Antibody mutations at the surface of a PF0610-like zinc beta-ribbon protein

The site posed a problem of mixed chemistry. On this archaeal protein, which contains a PF0610-like, rubredoxin-like zinc beta-ribbon domain, acidic and basic side chains lay among exposed backbone groups and small nonpolar patches. An antibody Fv had to replace the water around the polar groups while fitting an uneven surface. All structures and outcomes described here were computed, and none reflects a measured affinity.

Target sequence: MTRCRDIIELLSKQAMTLRELAEWFHADTKELLIDLEHISQIIKPGKLVMDPSVCRTCGYVFKDRENRRRPSKCPKCKAEKVSEPVFSIEI

Starting Fv: VH: EVQLVESGGGLVQPGGSLRLSCAASGFTFSKSYIHWVRQAPGKGLEWVAYIEPAKDKKYYADSVKGRFTISADTSKNTAYLQMNSLRAEDTAVYYCARSRGRRNRILPRLDYWGQGTLVTVSS VL: DIQMTQSPSSLSASVGDRVTITCRASQSIDVDLAWYQQKPGKAPKLLIYSAAVLRSGVPSRFSGSRSGTDFTLTISSLQPEDFATYYCQQGYNDESWTFGQGTKVEIK

Computed backbone of the complex, before any changes:
Amino acid sequence: MTRCRDIIELLSKQAMTLRELAEWFHADTKELLIDLEHISQIIKPGKLVMDPSVCRTCGYVFKDRENRRRPSKCPKCKAEKVSEPVFSIEI
Amino acid sequence: EVQLVESGGGLVQPGGSLRLSCAASGFTFSKSYIHWVRQAPGKGLEWVAYIEPAKDKKYYADSVKGRFTISADTSKNTAYLQMNSLRAEDTAVYYCARSRGRRNRILPRLDYWGQGTLVTVSS
Amino acid sequence: DIQMTQSPSSLSASVGDRVTITCRASQSIDVDLAWYQQKPGKAPKLLIYSAAVLRSGVPSRFSGSRSGTDFTLTISSLQPEDFATYYCQQGYNDESWTFGQGTKVEIK
Repeated sequence: MTRCRDIIELLSKQAMTLRELAEWFHADTKELLIDLEHISQIIKPGKLVMDPSVCRTCGYVFKDRENRRRPSKCPKCKAEKVSEPVFSIEI
Repeated sequence: EVQLVESGGGLVQPGGSLRLSCAASGFTFSKSYIHWVRQAPGKGLEWVAYIEPAKDKKYYADSVKGRFTISADTSKNTAYLQMNSLRAEDTAVYYCARSRGRRNRILPRLDYWGQGTLVTVSS
Repeated sequence: DIQMTQSPSSLSASVGDRVTITCRASQSIDVDLAWYQQKPGKAPKLLIYSAAVLRSGVPSRFSGSRSGTDFTLTISSLQPEDFATYYCQQGYNDESWTFGQGTKVEIK
């Protein structure tokens, strides 16, 4: 039983943050980032979708699609109220 | 592809009843949130209700509580809106729409919509 | 209930104009604000979610922003296909979603 297959099934049903995936699989977030990168490369049909982080103070949208970790600080207003990226799969 | 198709609209007298259907395909129905949104002729959008089919979790706008019942049949990938005690102000195009969930929370957006079904409540 | 006050109710603009539409929430809704476009006889389409995140496939001339409880949709250079009515929608909690009353954009 591969964790990547289970992640694909779960994200096809609901959206989840990296932290929620870590809780679900009792796994290190570093391991899950590797899994998500692998899934992004192999998934067909379908697409791994990332809702980007948003600064909850000023609305700044983090556009770096290669970085799947939560940013610690908004570059525009310097606030630390930054939402977590949310992952899902659309088939 | 994600599709939502409404049916069951028509003409009904005040005090009457009507059941709308929303047939869904192309996504995991049981884990999504299915909404009804209505639009009276020449007016804006009004949210009516939603259901998460797997948990039978549902909520209603105050304007329809006690008169409308939302339900779902996961074996048919279909949501329903039972509308009772209909009033003239319920006249509208009724859309069904989808939102996705996250950890028992609803994502606050409607990413796919049907084309609507017209309900006319008139003497 | 959280009220969404949208302005203006309508506007006319020329192709190429910058257009701004505003929604004000009656209380804090964090960034739980979406924008929709609706053309006559059609269902609404999601343009922007989380106040400022563009949906995939939406042209980059559309943008959203937030300042406190004030939310703005901007069309940087209006195109003929942007003739439509625009709605904001709050989804701050699980119980009650509300739309703004809409803004009709007419192209001269």

Antibody residues carry the prefix H: or L: for the heavy or light chain, and target residues have none. Numbering is sequential along each chain and follows no antibody scheme. Each mutant was made from and compared with the parent, the best design up to that point.

In the starting model, H:Thr28 and H:Lys31 rested against Lys13. In CDR-H3, H:Arg100 and H:Gly101 hydrogen-bonded to the target backbone, while H:Arg102, H:Arg103 and H:Arg109 formed salt bridges with Glu20, Glu23 and Asp51, respectively. The light chain covered a stretch from Asp51 to Val61.

H:Arg105Gly, in CDR-H3, improved the modelled interface greatly. Neither residue had a persistent target contact, although nearby H:Arg103 gained packing against Trp24 and H:Arg102 left Val86. Glycine may have allowed a more favorable loop shape or eased repulsion among the crowded arginines, but the contacts did not establish a cause. This mutant became the parent.

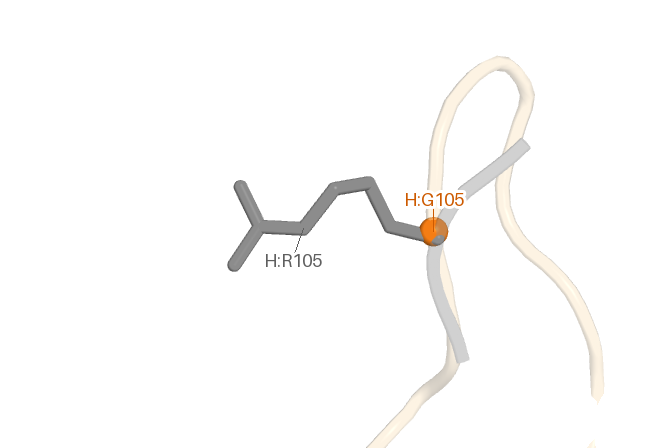
H:Arg105Gly, with no target residue near enough to draw; close-ups show the old side chain in gray, the new one in orange and target residues in blue. Only one of the repeated predictions is pictured each time, with dashes for its possible hydrogen bonds; the text goes by what most predictions agree on, which may be fewer bonds.

H:Arg103Asp combined with the framework mutation L:Tyr49Lys ranked far worse. In the parent, H:Arg103 lay against Glu20 and Trp24 and bonded to Gln14 through its backbone, while L:Tyr49 both touched and hydrogen-bonded to Asp51. The mutant could not be placed reliably on the target, so its contacts were unknown, and this pair alone could not apportion the loss.

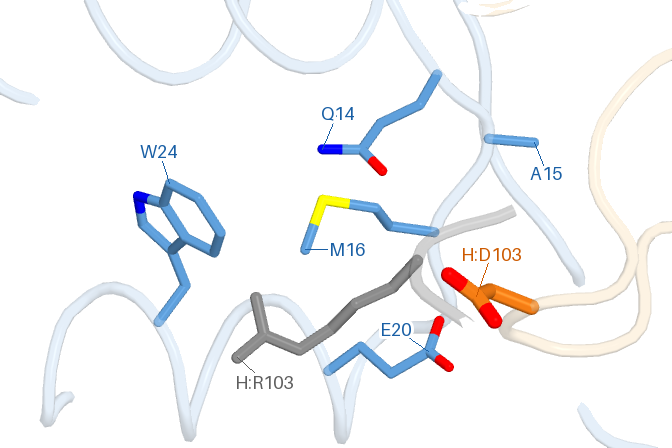
H:Arg103Asp near Gln14, Ala15, Met16, Glu20 and Trp24, with the mutant laid onto the parent's pose.

On its own, H:Arg103Asp ranked worse. The aspartate only grazed Glu20, without the Gln14 bond or Trp24 packing, and H:Lys31 lost Lys13. A short acidic side chain was probably ill suited to a helix face bearing glutamates and a tryptophan. The larger loss in the double mutant suggested that L:Tyr49Lys had done additional harm, even though lysine could in principle pair with Asp51.

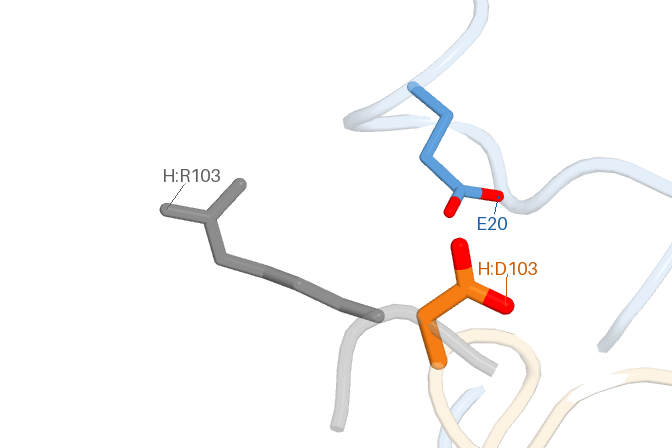
H:Arg103Asp beside Glu20, with the parent laid onto the mutant's pose.

The modelled interface deteriorated with H:Arg100Tyr. The arginine had hydrogen-bonded to Ser88 and to the backbone of Leu11, Ser12 and Ile89, linking a helix end to a strand. Tyrosine kept the bonds to Leu11 and Ser12, added one to the Gln14 backbone and lay against Gln14, Ala15 and Ser88, but no longer bonded to the strand. Extra packing apparently could not replace a charged group able to donate hydrogen bonds in several directions.

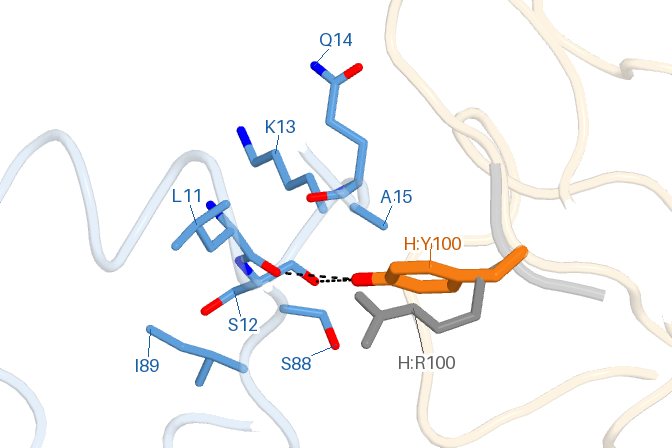
H:Arg100Tyr among Leu11, Ser12, Lys13, Gln14, Ala15, Ser88 and Ile89.

Reversing a CDR-H3 charge with H:Arg102Glu also ranked worse. The salt bridge to Glu20 gave way to contact with Val86, and the pose shifted. H:Thr28 now met Lys13 backbone to backbone, while H:Lys31 left Lys13 and H:Arg100 lost its bond to Leu11. Replacing the partner of Glu20 with a like charge plausibly drove the rearrangement.

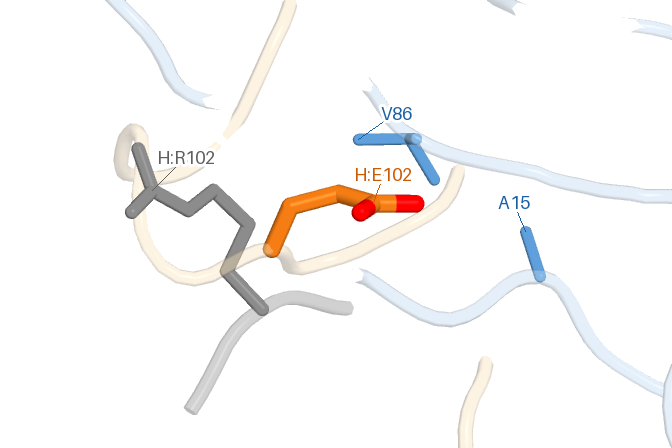
H:Arg102Glu with Ala15 and Val86, the parent laid onto the mutant's pose.

H:Arg100Leu ranked below the parent. Leucine, whose side chain cannot hydrogen-bond, made none of the arginine's polar contacts and merely brushed Ala15. The Fv moved, losing the backbone bond between H:Gly101 and Ala15 and the heavy-chain packing against Lys13. New bonds from H:Thr28 to the Lys13 backbone and a salt bridge from L:Asp32 to Arg56 evidently did not compensate.

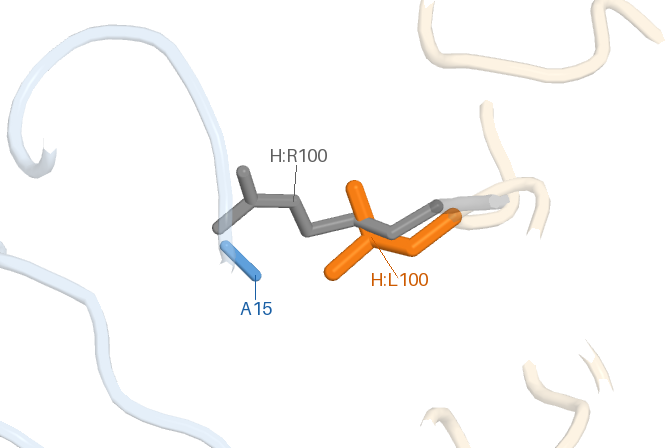
H:Arg100Leu near Ala15, with the parent laid onto the mutant's pose.

With H:Lys31Tyr, in CDR-H1, the modelled interface improved. Both side chains lay against Lys13, so the partner was unchanged. The likely advantage was chemical: tyrosine removed a positive charge beside the target lysine and offered an aromatic face to its long aliphatic stem. The mutation was carried forward.

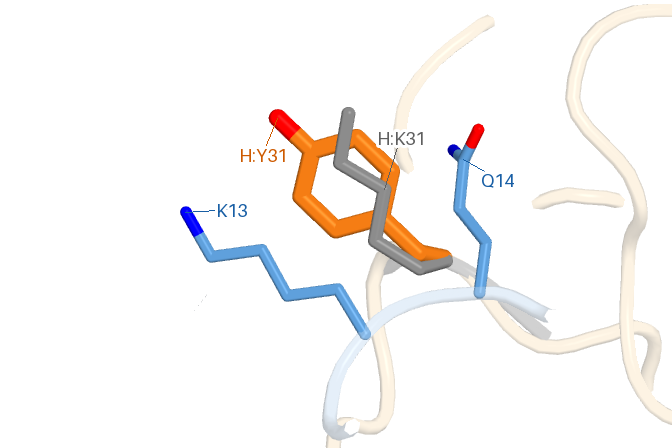
H:Lys31Tyr beside Lys13 and Gln14.

The pairing of H:Thr28His in CDR-H1 with L:Val31Ile in CDR-L1 ranked better. Histidine reached Ser12 as well as Lys13, and isoleucine reached Val54 as well as Arg56. In addition, L:Ala52 settled against Gly59, and L:Arg66 gained a backbone-to-backbone bond with Cys58. Both larger side chains seemed to fill space at the edges of the site, but neither was tested alone, so the gain belonged to the pair. Both entered the parent.

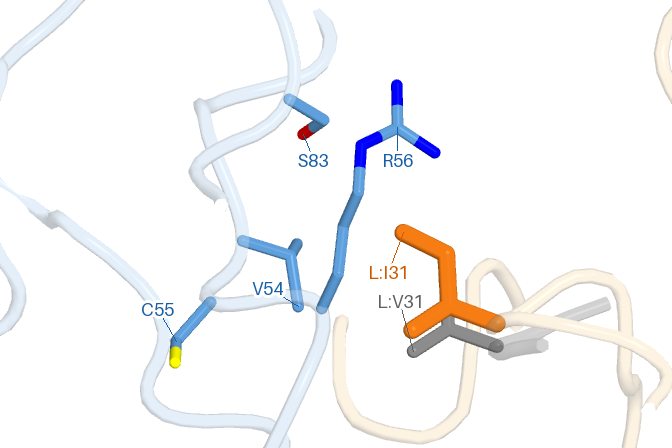
L:Val31Ile with Val54, Cys55, Arg56 and Ser83.

H:Arg103Phe left the ranking essentially unchanged. Phenylalanine kept the contact with Trp24 and added Met16 and Glu20, while its backbone bonded to Ala15 in place of Gln14. Taken with the aspartate result, this suggested that the position needed enough bulk to reach Trp24 more than it needed a positive charge. The parent kept its arginine.

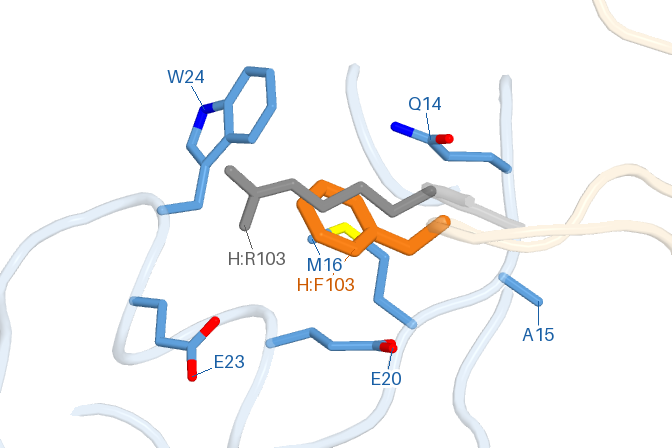
H:Arg103Phe among Gln14, Ala15, Met16, Glu20, Glu23 and Trp24.

Together, H:Arg98Leu and H:Gly101Thr in CDR-H3 made the modelled interface deteriorate. Leucine gave up the salt bridge that H:Arg98 made with Glu90 in the current parent, whereas threonine preserved the backbone bond to Ala15. H:Arg100 also lost Glu90, and H:His28 left Ser12 and Lys13, although H:Asn104 gained contact with Glu20. Either the missing charge or a branched side chain replacing glycine could have been responsible.

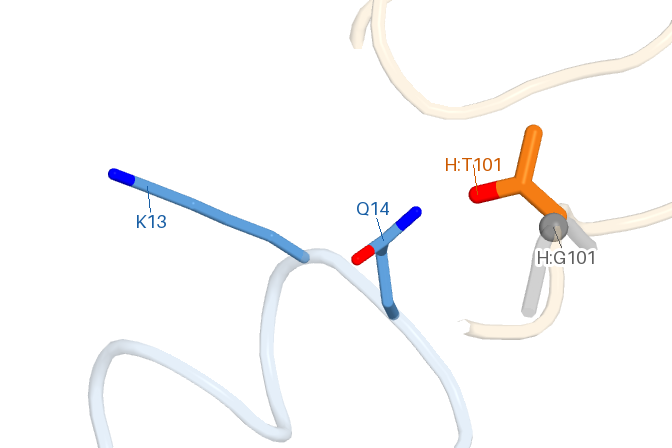
H:Gly101Thr near Lys13 and Gln14.

L:Glu95Ser, in CDR-L3, ranked about level with the parent. Neither side chain engaged the target consistently, which fitted the indifference to losing this charge. It was not adopted.

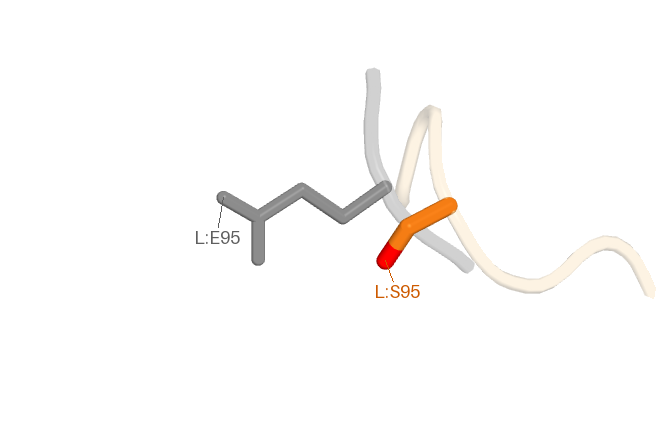
L:Glu95Ser, with no target residue near enough to draw.

Combining H:Ser99Val with H:Arg103Phe produced no clear change in rank. Position H:99 stayed out of steady contact, and phenylalanine again met Met16, Glu20 and Trp24. H:Arg100 lost its bonds to Leu11 and Ser12, and H:Arg98 lost Glu90. Those losses may have been offset by new contacts of H:Tyr31 with Gln14, H:Arg100 with Ser88 and H:Arg102 with the Ala15 backbone. The parent was retained.

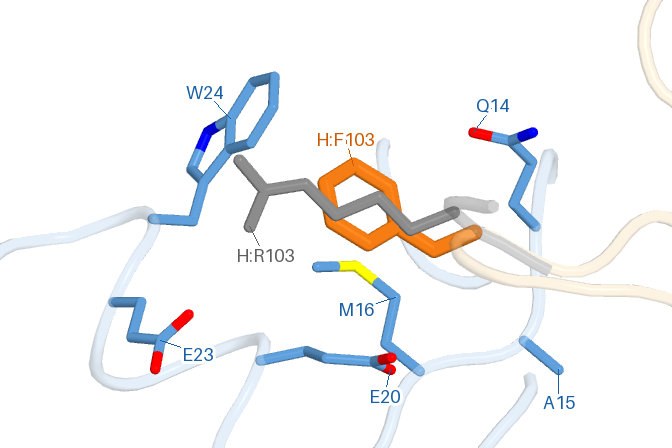
H:Arg103Phe in the double mutant, with Gln14, Ala15, Met16, Glu20, Glu23 and Trp24.

For H:Arg109His with L:Ile31Met, the modelled interface deteriorated sharply. Histidine, shorter and mostly uncharged, lost the salt bridge to Asp51, and methionine touched Arg56 but not Val54. H:Arg100 also exchanged its bonds to the Leu11, Ser12 and Ile89 backbone for one to Ser88. The disturbance thus spread beyond the mutated positions, and could not be assigned to either alone.

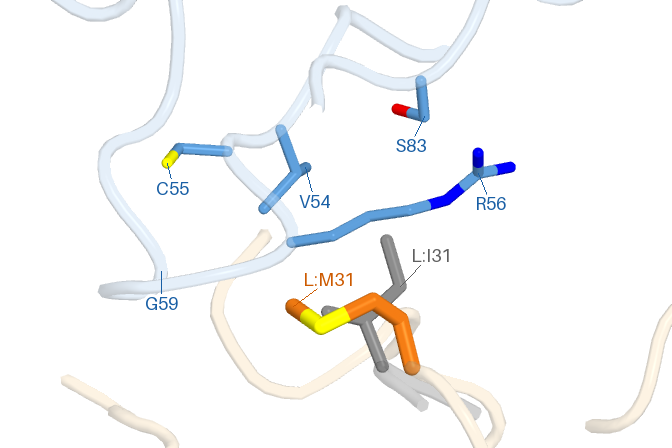
L:Ile31Met with Val54, Cys55, Arg56, Gly59 and Ser83.

The ranking hardly moved with H:Ser32Ala in CDR-H1. Neither residue held a target contact, so the hydroxyl appeared dispensable. L:Asp30 lost its packing against Arg56 at no evident cost, and the mutation was not kept.

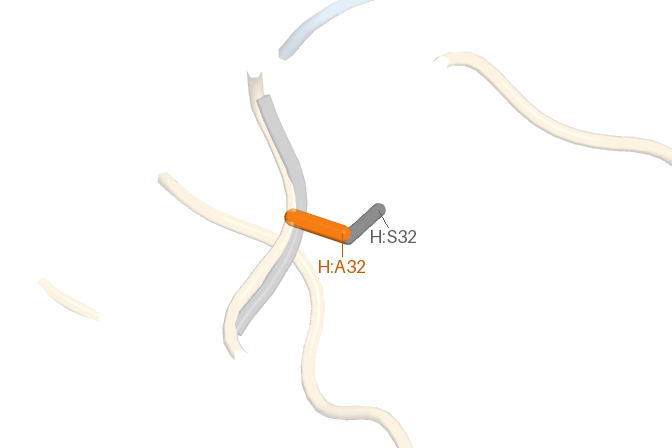
H:Ser32Ala, with no target residue near enough to draw.

The double mutant H:Arg102Ser and H:Arg109Tyr ranked worse. Serine lost the Glu20 salt bridge and only skimmed Gln14 and Ala15, while tyrosine met Asp51 with a hydrogen bond in place of a salt bridge. H:Arg100 left the backbone of Leu11, Ser12 and Ile89 for Asp51 and Ser88. This switch suggested that H:Arg109 helped keep H:Arg100 in place by satisfying Asp51, although H:109 was never mutated alone.

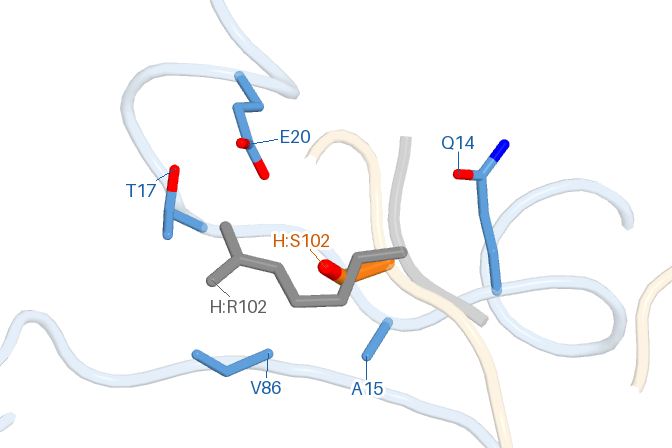
H:Arg102Ser near Gln14, Ala15, Thr17, Glu20 and Val86.

H:Arg100Asn caused a large deterioration of the modelled interface. The bonds to the Leu11, Ser12 and Ile89 backbone and the salt bridge to Glu90 vanished, and asparagine found no lasting contact. H:Arg98 also lost Glu90, and L:Arg66 lost Cys58. Polarity alone seemed insufficient without arginine's reach and charge.

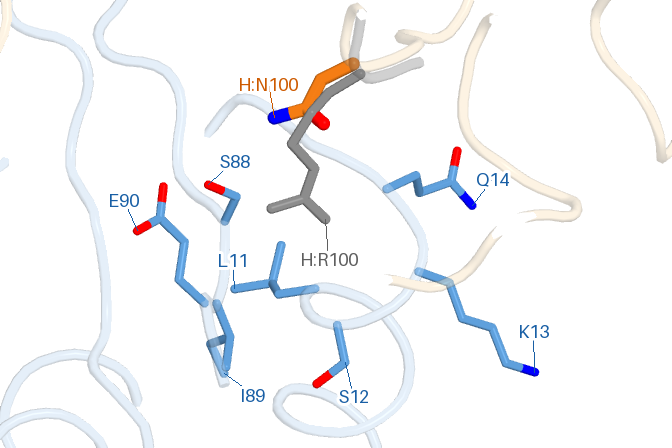
H:Arg100Asn with Leu11, Ser12, Lys13, Gln14, Ser88, Ile89 and Glu90.

L:Ala51Val, in CDR-L2, ranked much like the parent. Valine reached Gly59 where alanine had made no steady contact, but H:Arg98 and H:Arg100 lost their salt bridges to Glu90, and L:Asp30 lost packing against Arg56. The changes may have cancelled, or the Glu90 bridges may have contributed little. The parent stayed as it was.

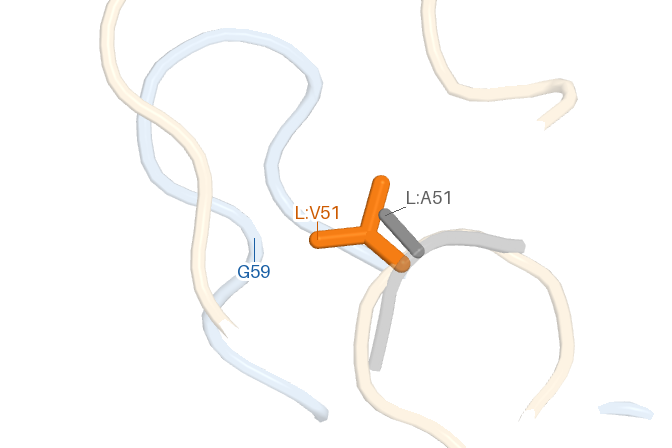
L:Ala51Val beside Gly59.

The best design overall therefore carried H:Arg105Gly, H:Lys31Tyr, H:Thr28His and L:Val31Ile. It ranked far better than the starting Fv, and its interface was predicted with confidence.

Final Fv: VH: EVQLVESGGGLVQPGGSLRLSCAASGFHFSYSYIHWVRQAPGKGLEWVAYIEPAKDKKYYADSVKGRFTISADTSKNTAYLQMNSLRAEDTAVYYCARSRGRRNGILPRLDYWGQGTLVTVSS VL: DIQMTQSPSSLSASVGDRVTITCRASQSIDIDLAWYQQKPGKAPKLLIYSAAVLRSGVPSRFSGSRSGTDFTLTISSLQPEDFATYYCQQGYNDESWTFGQGTKVEIK

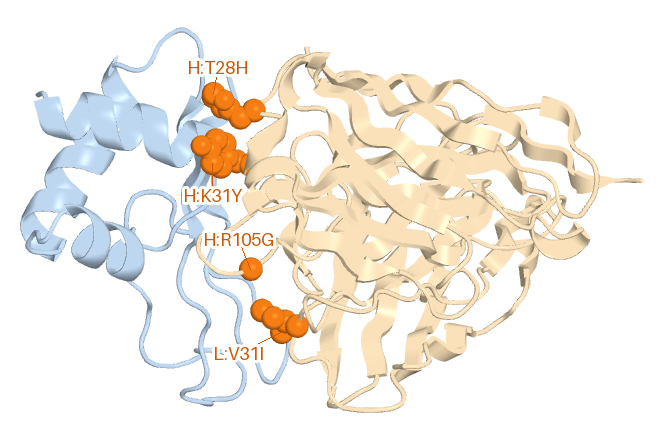
The final complex, with the target in pale blue, the Fv in pale orange and side chains that differ from the start as orange spheres.

The predictions favored a binder whose CDR-H3 presented long, positively charged side chains to the target's backbone and acidic groups. The clearest requirement was arginine at H:100, spanning the backbone of Leu11, Ser12 and Ile89; tyrosine, leucine and asparagine all ranked worse. Arginine was also favored at H:102, facing Glu20, and, on the evidence of double mutants only, at H:109, facing Asp51. Position H:103 accepted arginine or phenylalanine against Trp24, and glycine was strongly preferred to arginine at H:105, which lacked steady target contact.

Around this core, the models favored tyrosine at H:31 against Lys13, and the combination of histidine at H:28 near Ser12 with isoleucine at L:31 against Val54 and Arg56. Tyrosine at L:49, beside Asp51, appeared worth preserving. The predictions argued against acidic residues at H:102 or H:103, a lysine facing Lys13, and short or uncharged replacements for H:Arg100. The conservative changes at H:32, H:99 and L:51, like removal of the charge at L:95, offered no predicted gain.